The binder covered a surface of bacterial pseudouridine synthase formed by two helices, a pair of strand segments and adjoining loops, where nonpolar side chains lay beside lysines and arginines. The starting design was a helical minibinder of 66 residues. All structures and binding effects described here were computed, and none was measured.

Target sequence: MSFSYYIIYKPFGVLSQFSGEGKTLGSLGDFPSDVYPVGRLDKDSEGLLILTNDKRLNHLLLDPTYLHERTYWVQVEGEITAQAILSLEQGVMISVNKKPHKTLKAKAKILQGIESLLPERDPPIRFRKNVPDTWVAISLKEGKNRQVRKMTAAVGFPTLRLVRWSVENLTIEGFETGEVRSFDQDTIYSSLGISTKTQPENPFKSTKIKKTKKKKRF

Starting binder sequence: MEFLKKYFSEETLDLFEFLLEYLKKKDIKIKDVTEETIKEYFKEFGIVYTPKALETHMEFVEFMRK

The two are predicted to dock like this:
Amino acid sequence: MSFSYYIIYKPFGVLSQFSGEGKTLGSLGDFPSDVYPVGRLDKDSEGLLILTNDKRLNHLLLDPTYLHERTYWVQVEGEITAQAILSLEQGVMISVNKKPHKTLKAKAKILQGIESLLPERDPPIRFRKNVPDTWVAISLKEGKNRQVRKMTAAVGFPTLRLVRWSVENLTIEGFETGEVRSFDQDTIYSSLGISTKTQPENPFKSTKIKKTKKKKRF
Amino acid sequence: MEFLKKYFSEETLDLFEFLLEYLKKKDIKIKDVTEETIKEYFKEFGIVYTPKALETHMEFVEFMRK
């Protein structure tokens, strides 16, 4: 069995699954029957989604103990302040399953001049009249349900558009909406900072510990 | 809270539920809420204060007073 790796730019309104009603990942192309998405993006979010049949990669990326960094480009309503950026970085309280959760430390910075690096959203963003908007890059090492949206709301700057830009060094830079690209294992693993090999042997363990012969004496 | 969806995102409304629980626990009526009330809530809940978050919570309080 050979491994497959695809990166897609998931469009707004597409479900991160192959089955069910509505627009699904199957609408974006023909994929081997054994690939699945690594995680999910919300229906109303866009950006980088990995598809693979590599269970090791799926585990390493989804298990929160591995702390892989995901960077989102988020367009927020209002002119976000430096104080709000600092709050996002230090951690904010959000609601997860109706319980409070303080987010882990994150990276956040205001983005300028980046709109030409993203495709236009279909459908277009609905703006409030005469209300400014700001783009922010937010990098997280956790992924609670709708976390970025909850974080920006918590600092008073609700999300208008959310795009997952990268996972580690793997980015959707240069992708068009709905575009699918195939990659080999070495490229994907290198971009994610994951080794393709494990140590084949354990040379320092005494896997054959021999007991010394006991001397029987009187 | 369905009516408030015209004015606030769902994520923002989730935060207001925590404020309402705090007010109930402290036996503080909505008519008696001040900016200092919200600042004490932020402090107790572990929220780093921002002026915009305070403004948003006070807007919610004003809606609830109607």

Each trial was compared with the baseline, the best design up to that point.

## Trial 1: E11H/D14K/A53R

In the E11H/D14K/A53R variant, the predicted interaction was weakened. Binder E11, in helix 2, had formed a salt bridge with target R146 and rested against R149 and K150, while binder D14 and A53 made marginal contacts. The variant could not be placed reliably, but losing acids and adding bases probably suited this basic surface poorly.

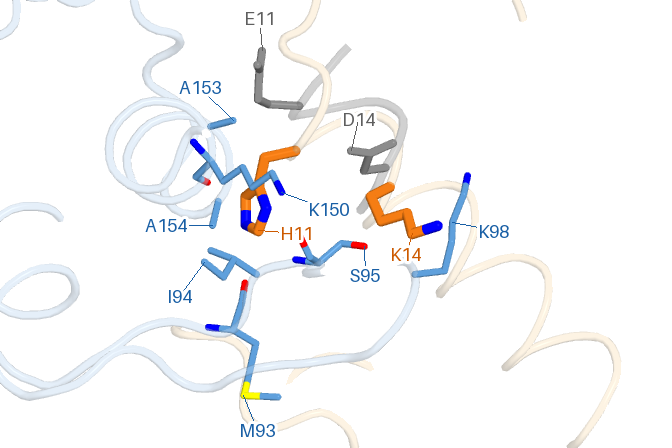
E11H and D14K overlaid on the baseline pose near target S95, K98 and K150, with old side chains gray, new ones orange and target residues blue. In every panel, a dashed line is a polar contact in that particular model; only those that persist from model to model count as bonds in the text.

## Trial 2: I47F

I47F was predicted to benefit binding and was carried forward. This binder loop position lay against target M93 before and after the change. The broader aromatic ring may have fitted the flexible methionine better.

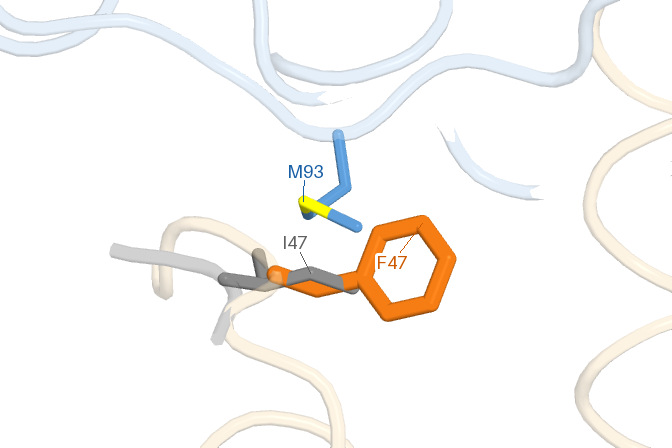
I47F beside target M93.

## Trial 3: S9I/F18V/F45E

The S9I/F18V/F45E variant was expected to bind far less tightly than the baseline. Binder F18, in helix 2, had nestled against target S95, K98, K99 and P100, whereas binder S9 and F45 only grazed the surface. No dependable complex emerged, but loss of the F18 ring was a plausible cause.

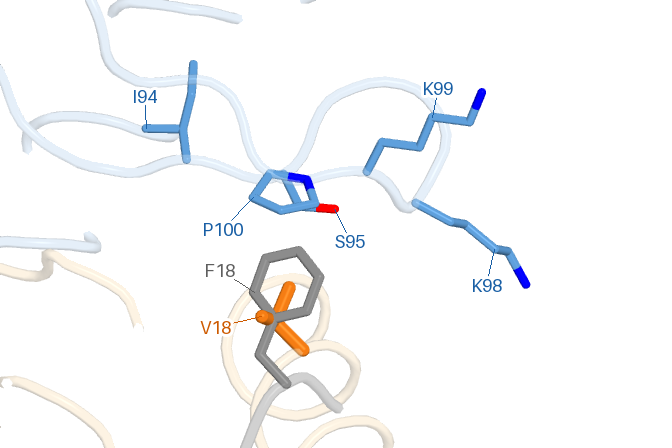
F18V near target S95, K98, K99 and P100.

## Trial 4: E11K/F18R/F45D

If tested, E11K/F18R/F45D would be expected to fall far behind the baseline. Its binding position was unresolved. Positive charges replaced both the binder acid paired with target R146 and the ring beside target K98 and K99, suggesting repulsion on top of lost contacts.

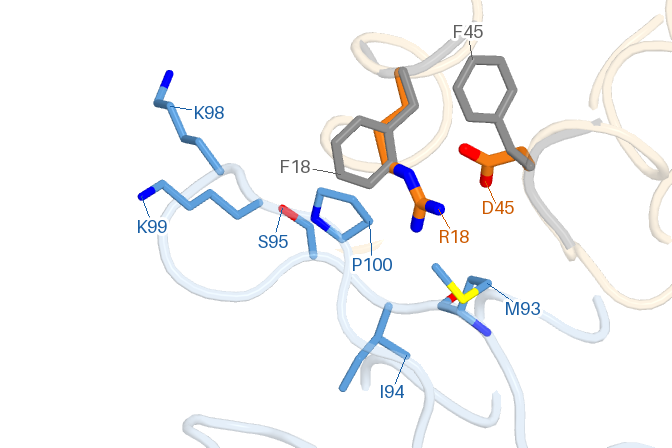
F18R and F45D overlaid on the baseline pose near target M93, K98, K99 and P100.

## Trial 5: K52A

In the K52A variant, the modelled interaction was preserved, and the baseline stood. Alanine in binder helix 4 met target G156 and F157 as lysine had, although binder F18 lost contact with target K98. The charge at position 52 therefore seemed dispensable.

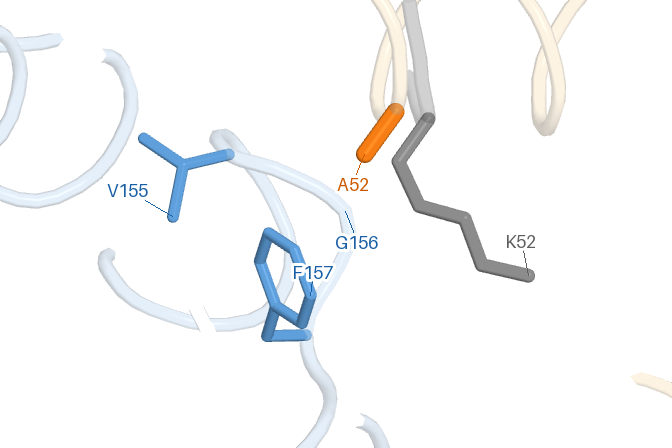
K52A beside target V155, G156 and F157.

## Trial 6: E11R/Y49F

E11R/Y49F was predicted to be strongly detrimental, and the variant had no clear placement. Arginine could not replace the salt bridge from binder E11 to target R146. Binder Y49 had bonded to target Q83 through its backbone, which phenylalanine could also do, so charge reversal was the likelier cause.

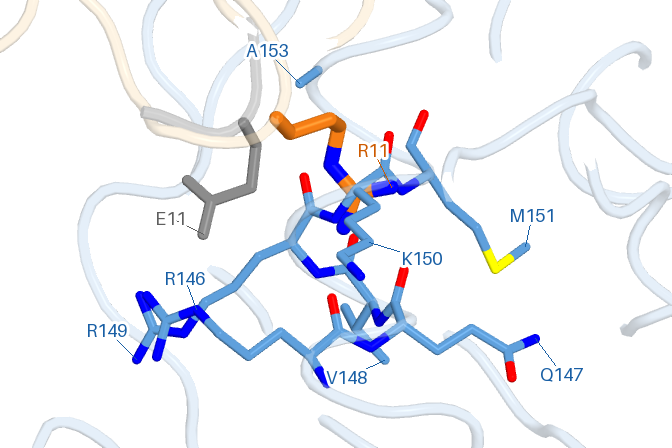
E11R overlaid on the baseline pose near target R146, R149 and K150.

## Trial 7: V48W/A53N

The V48W/A53N variant was expected to bind less tightly than the baseline. Binder loop residue V48 had leaned on target S87, and binder A53 had brushed target A154, V155 and G156. The new contacts were uncertain, but either larger side chain may have crowded the interface.

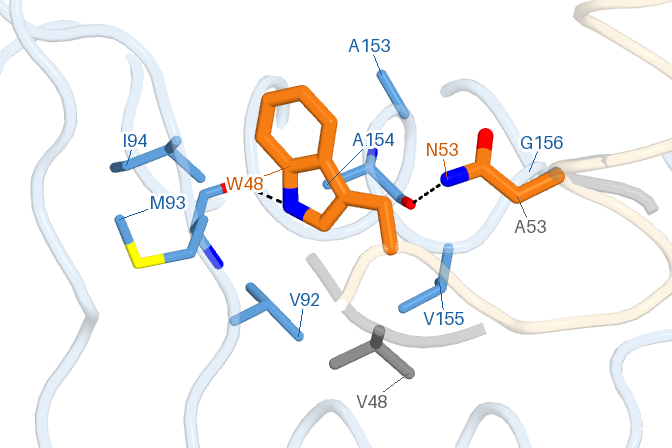
V48W and A53N near target V92, M93, A154 and V155.

## Trial 8: D14S/K52L

D14S/K52L was predicted to come out far behind the baseline, with no reliable bound arrangement. Binder D14 had only skimmed target S95, while binder K52 had lain against target G156 and F157. The closer contact made position 52 the stronger suspect, though this pair could not establish that.

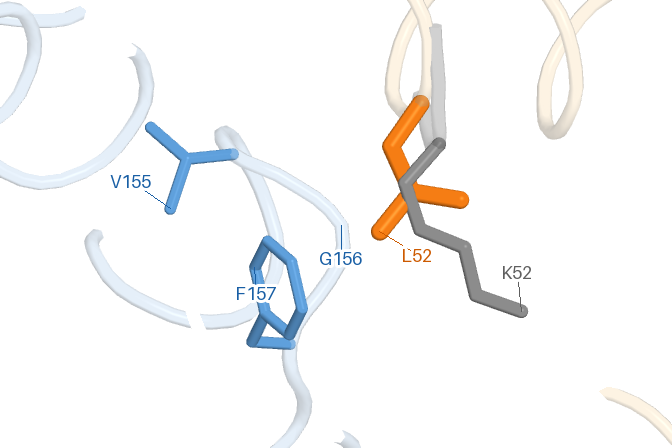
K52L near target V155, G156 and F157.

## Trial 9: K52L

With K52L alone, the computed interaction was greatly weakened, enough to account for the preceding result. Again the binder could not be placed with confidence. Since alanine was tolerated, the branched leucine probably fitted poorly beside target G156 and F157, where a flexible lysine could bend away.

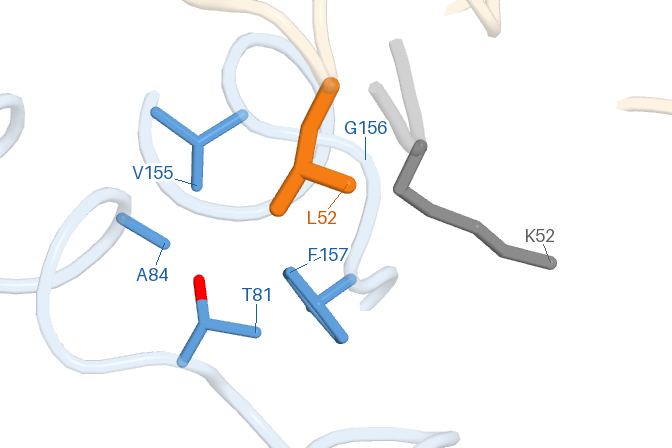
K52L with target T81, A84, G156 and F157.

## Trial 10: E17D

E17D was predicted to be neutral for binding and was not retained. Binder E17, in helix 2, had formed a salt bridge with target K98, whereas the shorter aspartate made no lasting contact. That bridge apparently contributed little, as is common for ion pairs exposed to water.

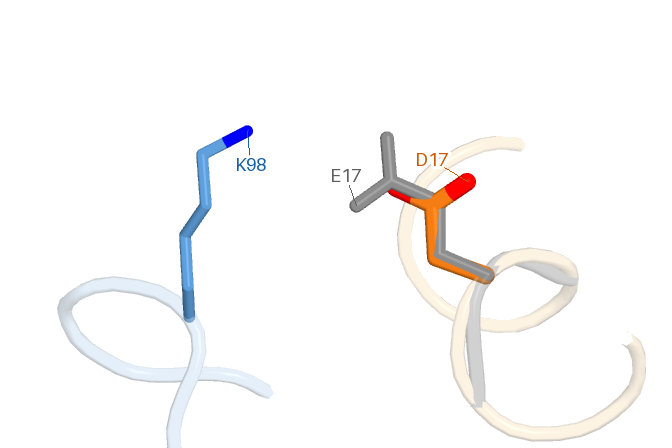
E17D near target K98.

## Trial 11: Y7D/T50V/A53Y

The Y7D/T50V/A53Y variant was expected to bind much less tightly, and its geometry was unresolved. In the baseline, binder Y7 made a backbone hydrogen bond to target R128, and binder T50 touched target V155 and hydrogen-bonded to its backbone. Valine lacked the threonine hydroxyl, and tyrosine may have been too bulky at position 53, but no change was isolated.

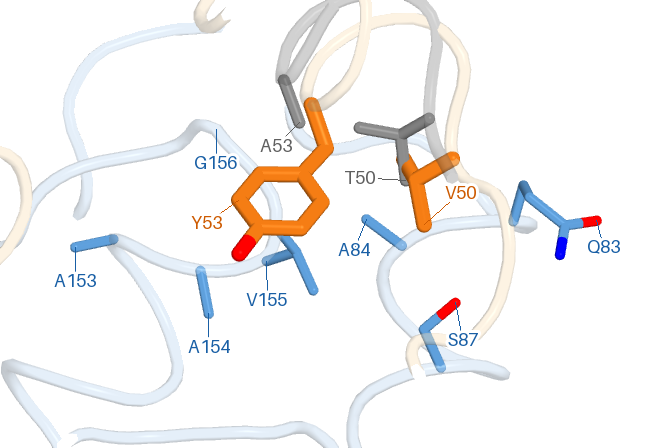
T50V and A53Y near target Q83, A154, V155 and G156.

## Trial 12: F8Q/L15I/F18I

If tested, F8Q/L15I/F18I would be expected to trail the baseline by a wide margin. Binder F8 had scarcely reached target R128, but in helix 2, L15 met target A154 and F18 covered the patch around target P100. No convincing complex was obtained. The β-branched isoleucines may have disturbed both this packing and the helix itself.

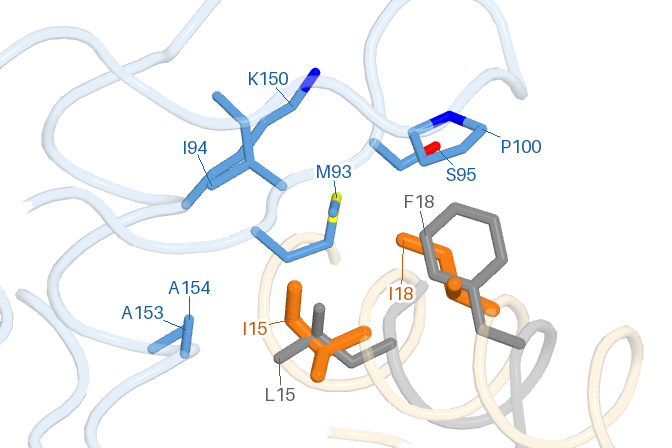
F18I and L15I near target S95, P100, A153 and A154.

## Trial 13: Y7H

In the Y7H variant, the predicted interaction was maintained, leaving the baseline unchanged. The backbone hydrogen bond from binder helix 1 to target R128 gave way to a glancing contact, suggesting that neither the bond nor the tyrosine was essential.

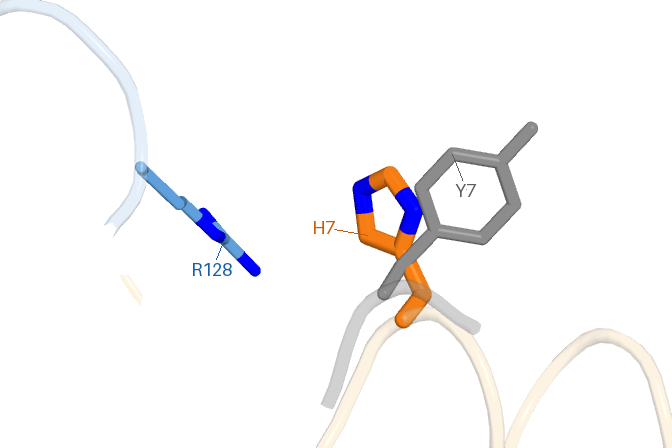
Y7H beside target R128.

## Trial 14: S9T/P51L

S9T/P51L was predicted to be beneficial, and both changes entered the baseline. Binder T9, like serine, lightly touched target A153 and P158. In helix 4, L51 made a backbone hydrogen bond to target Q83, which proline had only grazed, and binder T50 also gained contact with Q83. Replacing proline supplied a backbone NH, a plausible source of the gain.

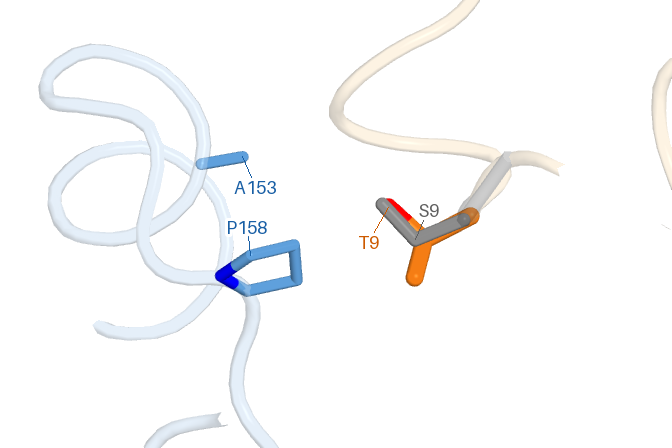
S9T near target A153 and P158.

## Trial 15: F45E/V48A

The F45E/V48A variant was expected to bind more tightly and became the baseline. Binder F45, in helix 3, had by then rested on target M93 and P100, but glutamate only brushed M93. Binder A48 traded valine's firm contact with target S87 for light ones with S87, V92, A154 and V155, while binder T50 reached target A84. The smaller alanine may have let the loop settle, or the added acid may have suited the basic surface.

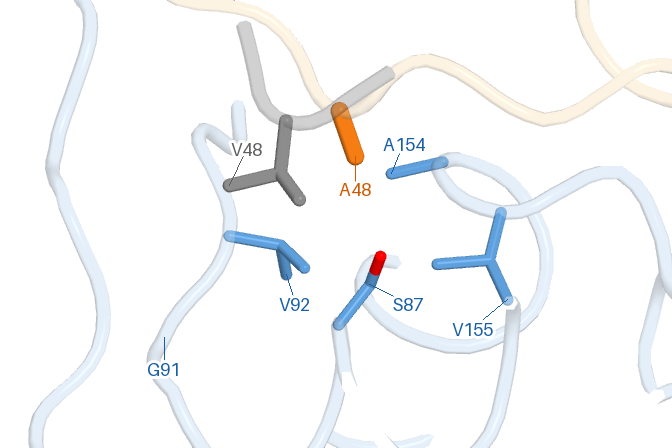
V48A among target S87, V92, A154 and V155.

## Trial 16: D14E/Y49E/E59R

D14E/Y49E/E59R was predicted to come out ahead of the baseline and was adopted. Where binder D14 had skimmed target S95, the longer glutamate formed a salt bridge with target K150. Binder E49 replaced faint contacts at target Q83 and S87 with a backbone hydrogen bond to Q83, and binder A48 settled against target V155. Position 59 made no steady contact in either form, so the two new glutamates were the likelier contributors.

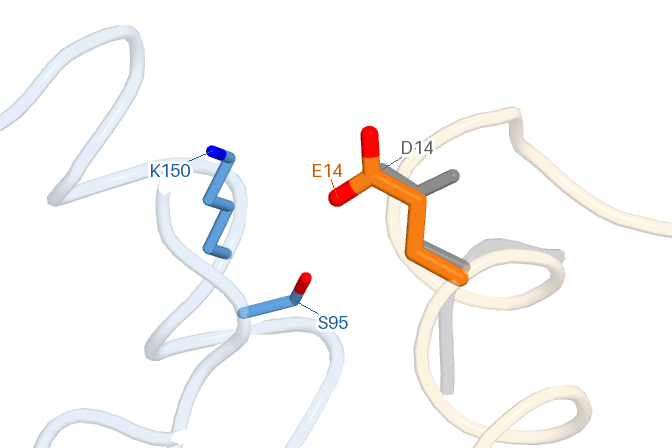
D14E with target S95 and K150.

## Trial 17: F18W

In the F18W variant, the modelled interaction was about the same, and the change was not kept. Tryptophan retained target S95 and P100 but exchanged K98 and K99 for M93 and I94. Binder L15 and A48 lost their packing against target A154 and V155, respectively, perhaps offsetting any benefit of the larger ring.

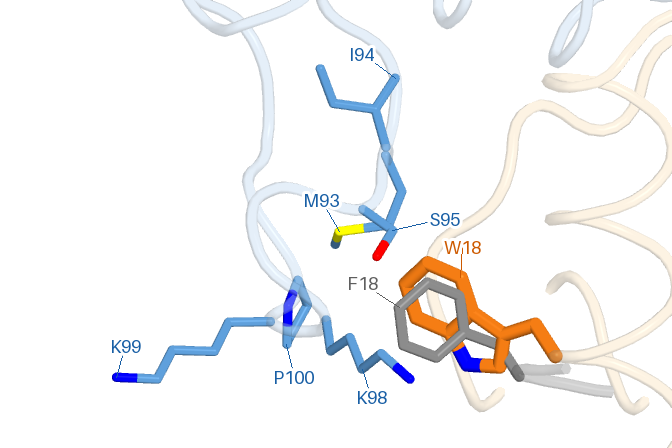
F18W among target M93, I94, S95, K98, K99 and P100.

## Trial 18: E11S/A48T

E11S/A48T was predicted to be highly detrimental, with no trustworthy placement. Serine could not sustain the salt bridge to target R146, and threonine added bulk where binder A48 met target V155. Either could have contributed.

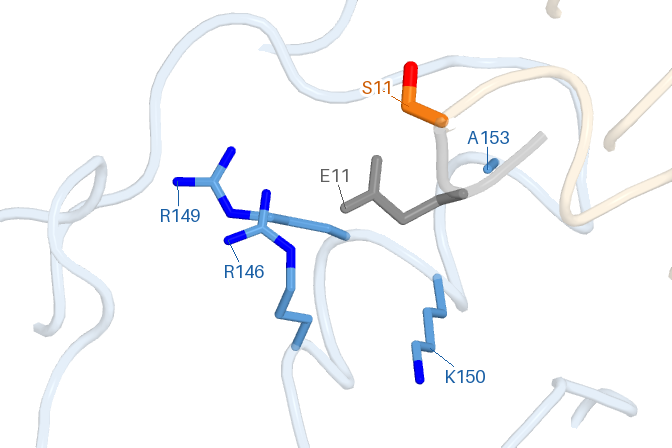
E11S overlaid on the baseline pose near target R146, R149 and K150.

## Final design and interface preferences

The best design came from trial 16. It carried S9T/D14E/F45E/I47F/V48A/Y49E/P51L/E59R and was predicted to bind far better than the starting design, with a confidently modelled interface.

Final binder sequence: MEFLKKYFTEETLELFEFLLEYLKKKDIKIKDVTEETIKEYFKEEGFAETLKALETHMRFVEFMRK

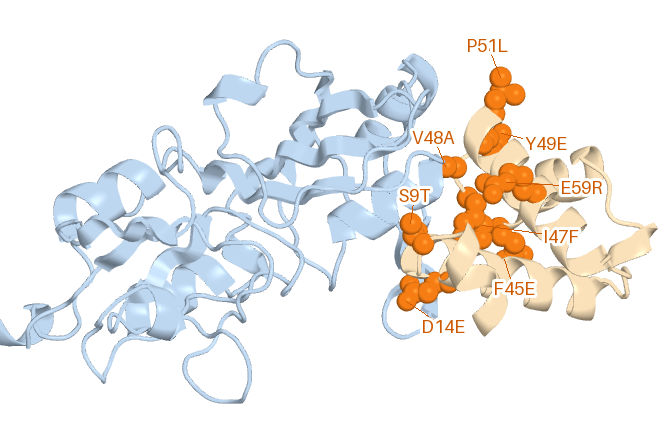
The final complex, with the target pale blue, the binder pale orange and side chains that differ from the start shown as orange spheres.

Along binder helix 2, the predictions favored glutamates at positions 11 and 14, facing target R146 and K150. They also favored keeping leucine at 15 against target A153 and A154, and an aromatic ring at 18 over target S95 and P100. Every variant lacking E11 or an aromatic residue at 18 fared worse, although each also carried other changes.

In the binder loop and helix 4, the predictions favored phenylalanine at 47 against target M93, a small residue at 48, and threonine at 50 to bond with the backbone of target V155. Backbone hydrogen bonds from positions 49 and 51 to target Q83 accompanied gains, arguing against proline at 51. Position 52 accepted lysine or alanine, and leucine there was the clearest single change to avoid. Combined changes also argued against positive charge at 11, 14 or 18 and added bulk at 48 or 53.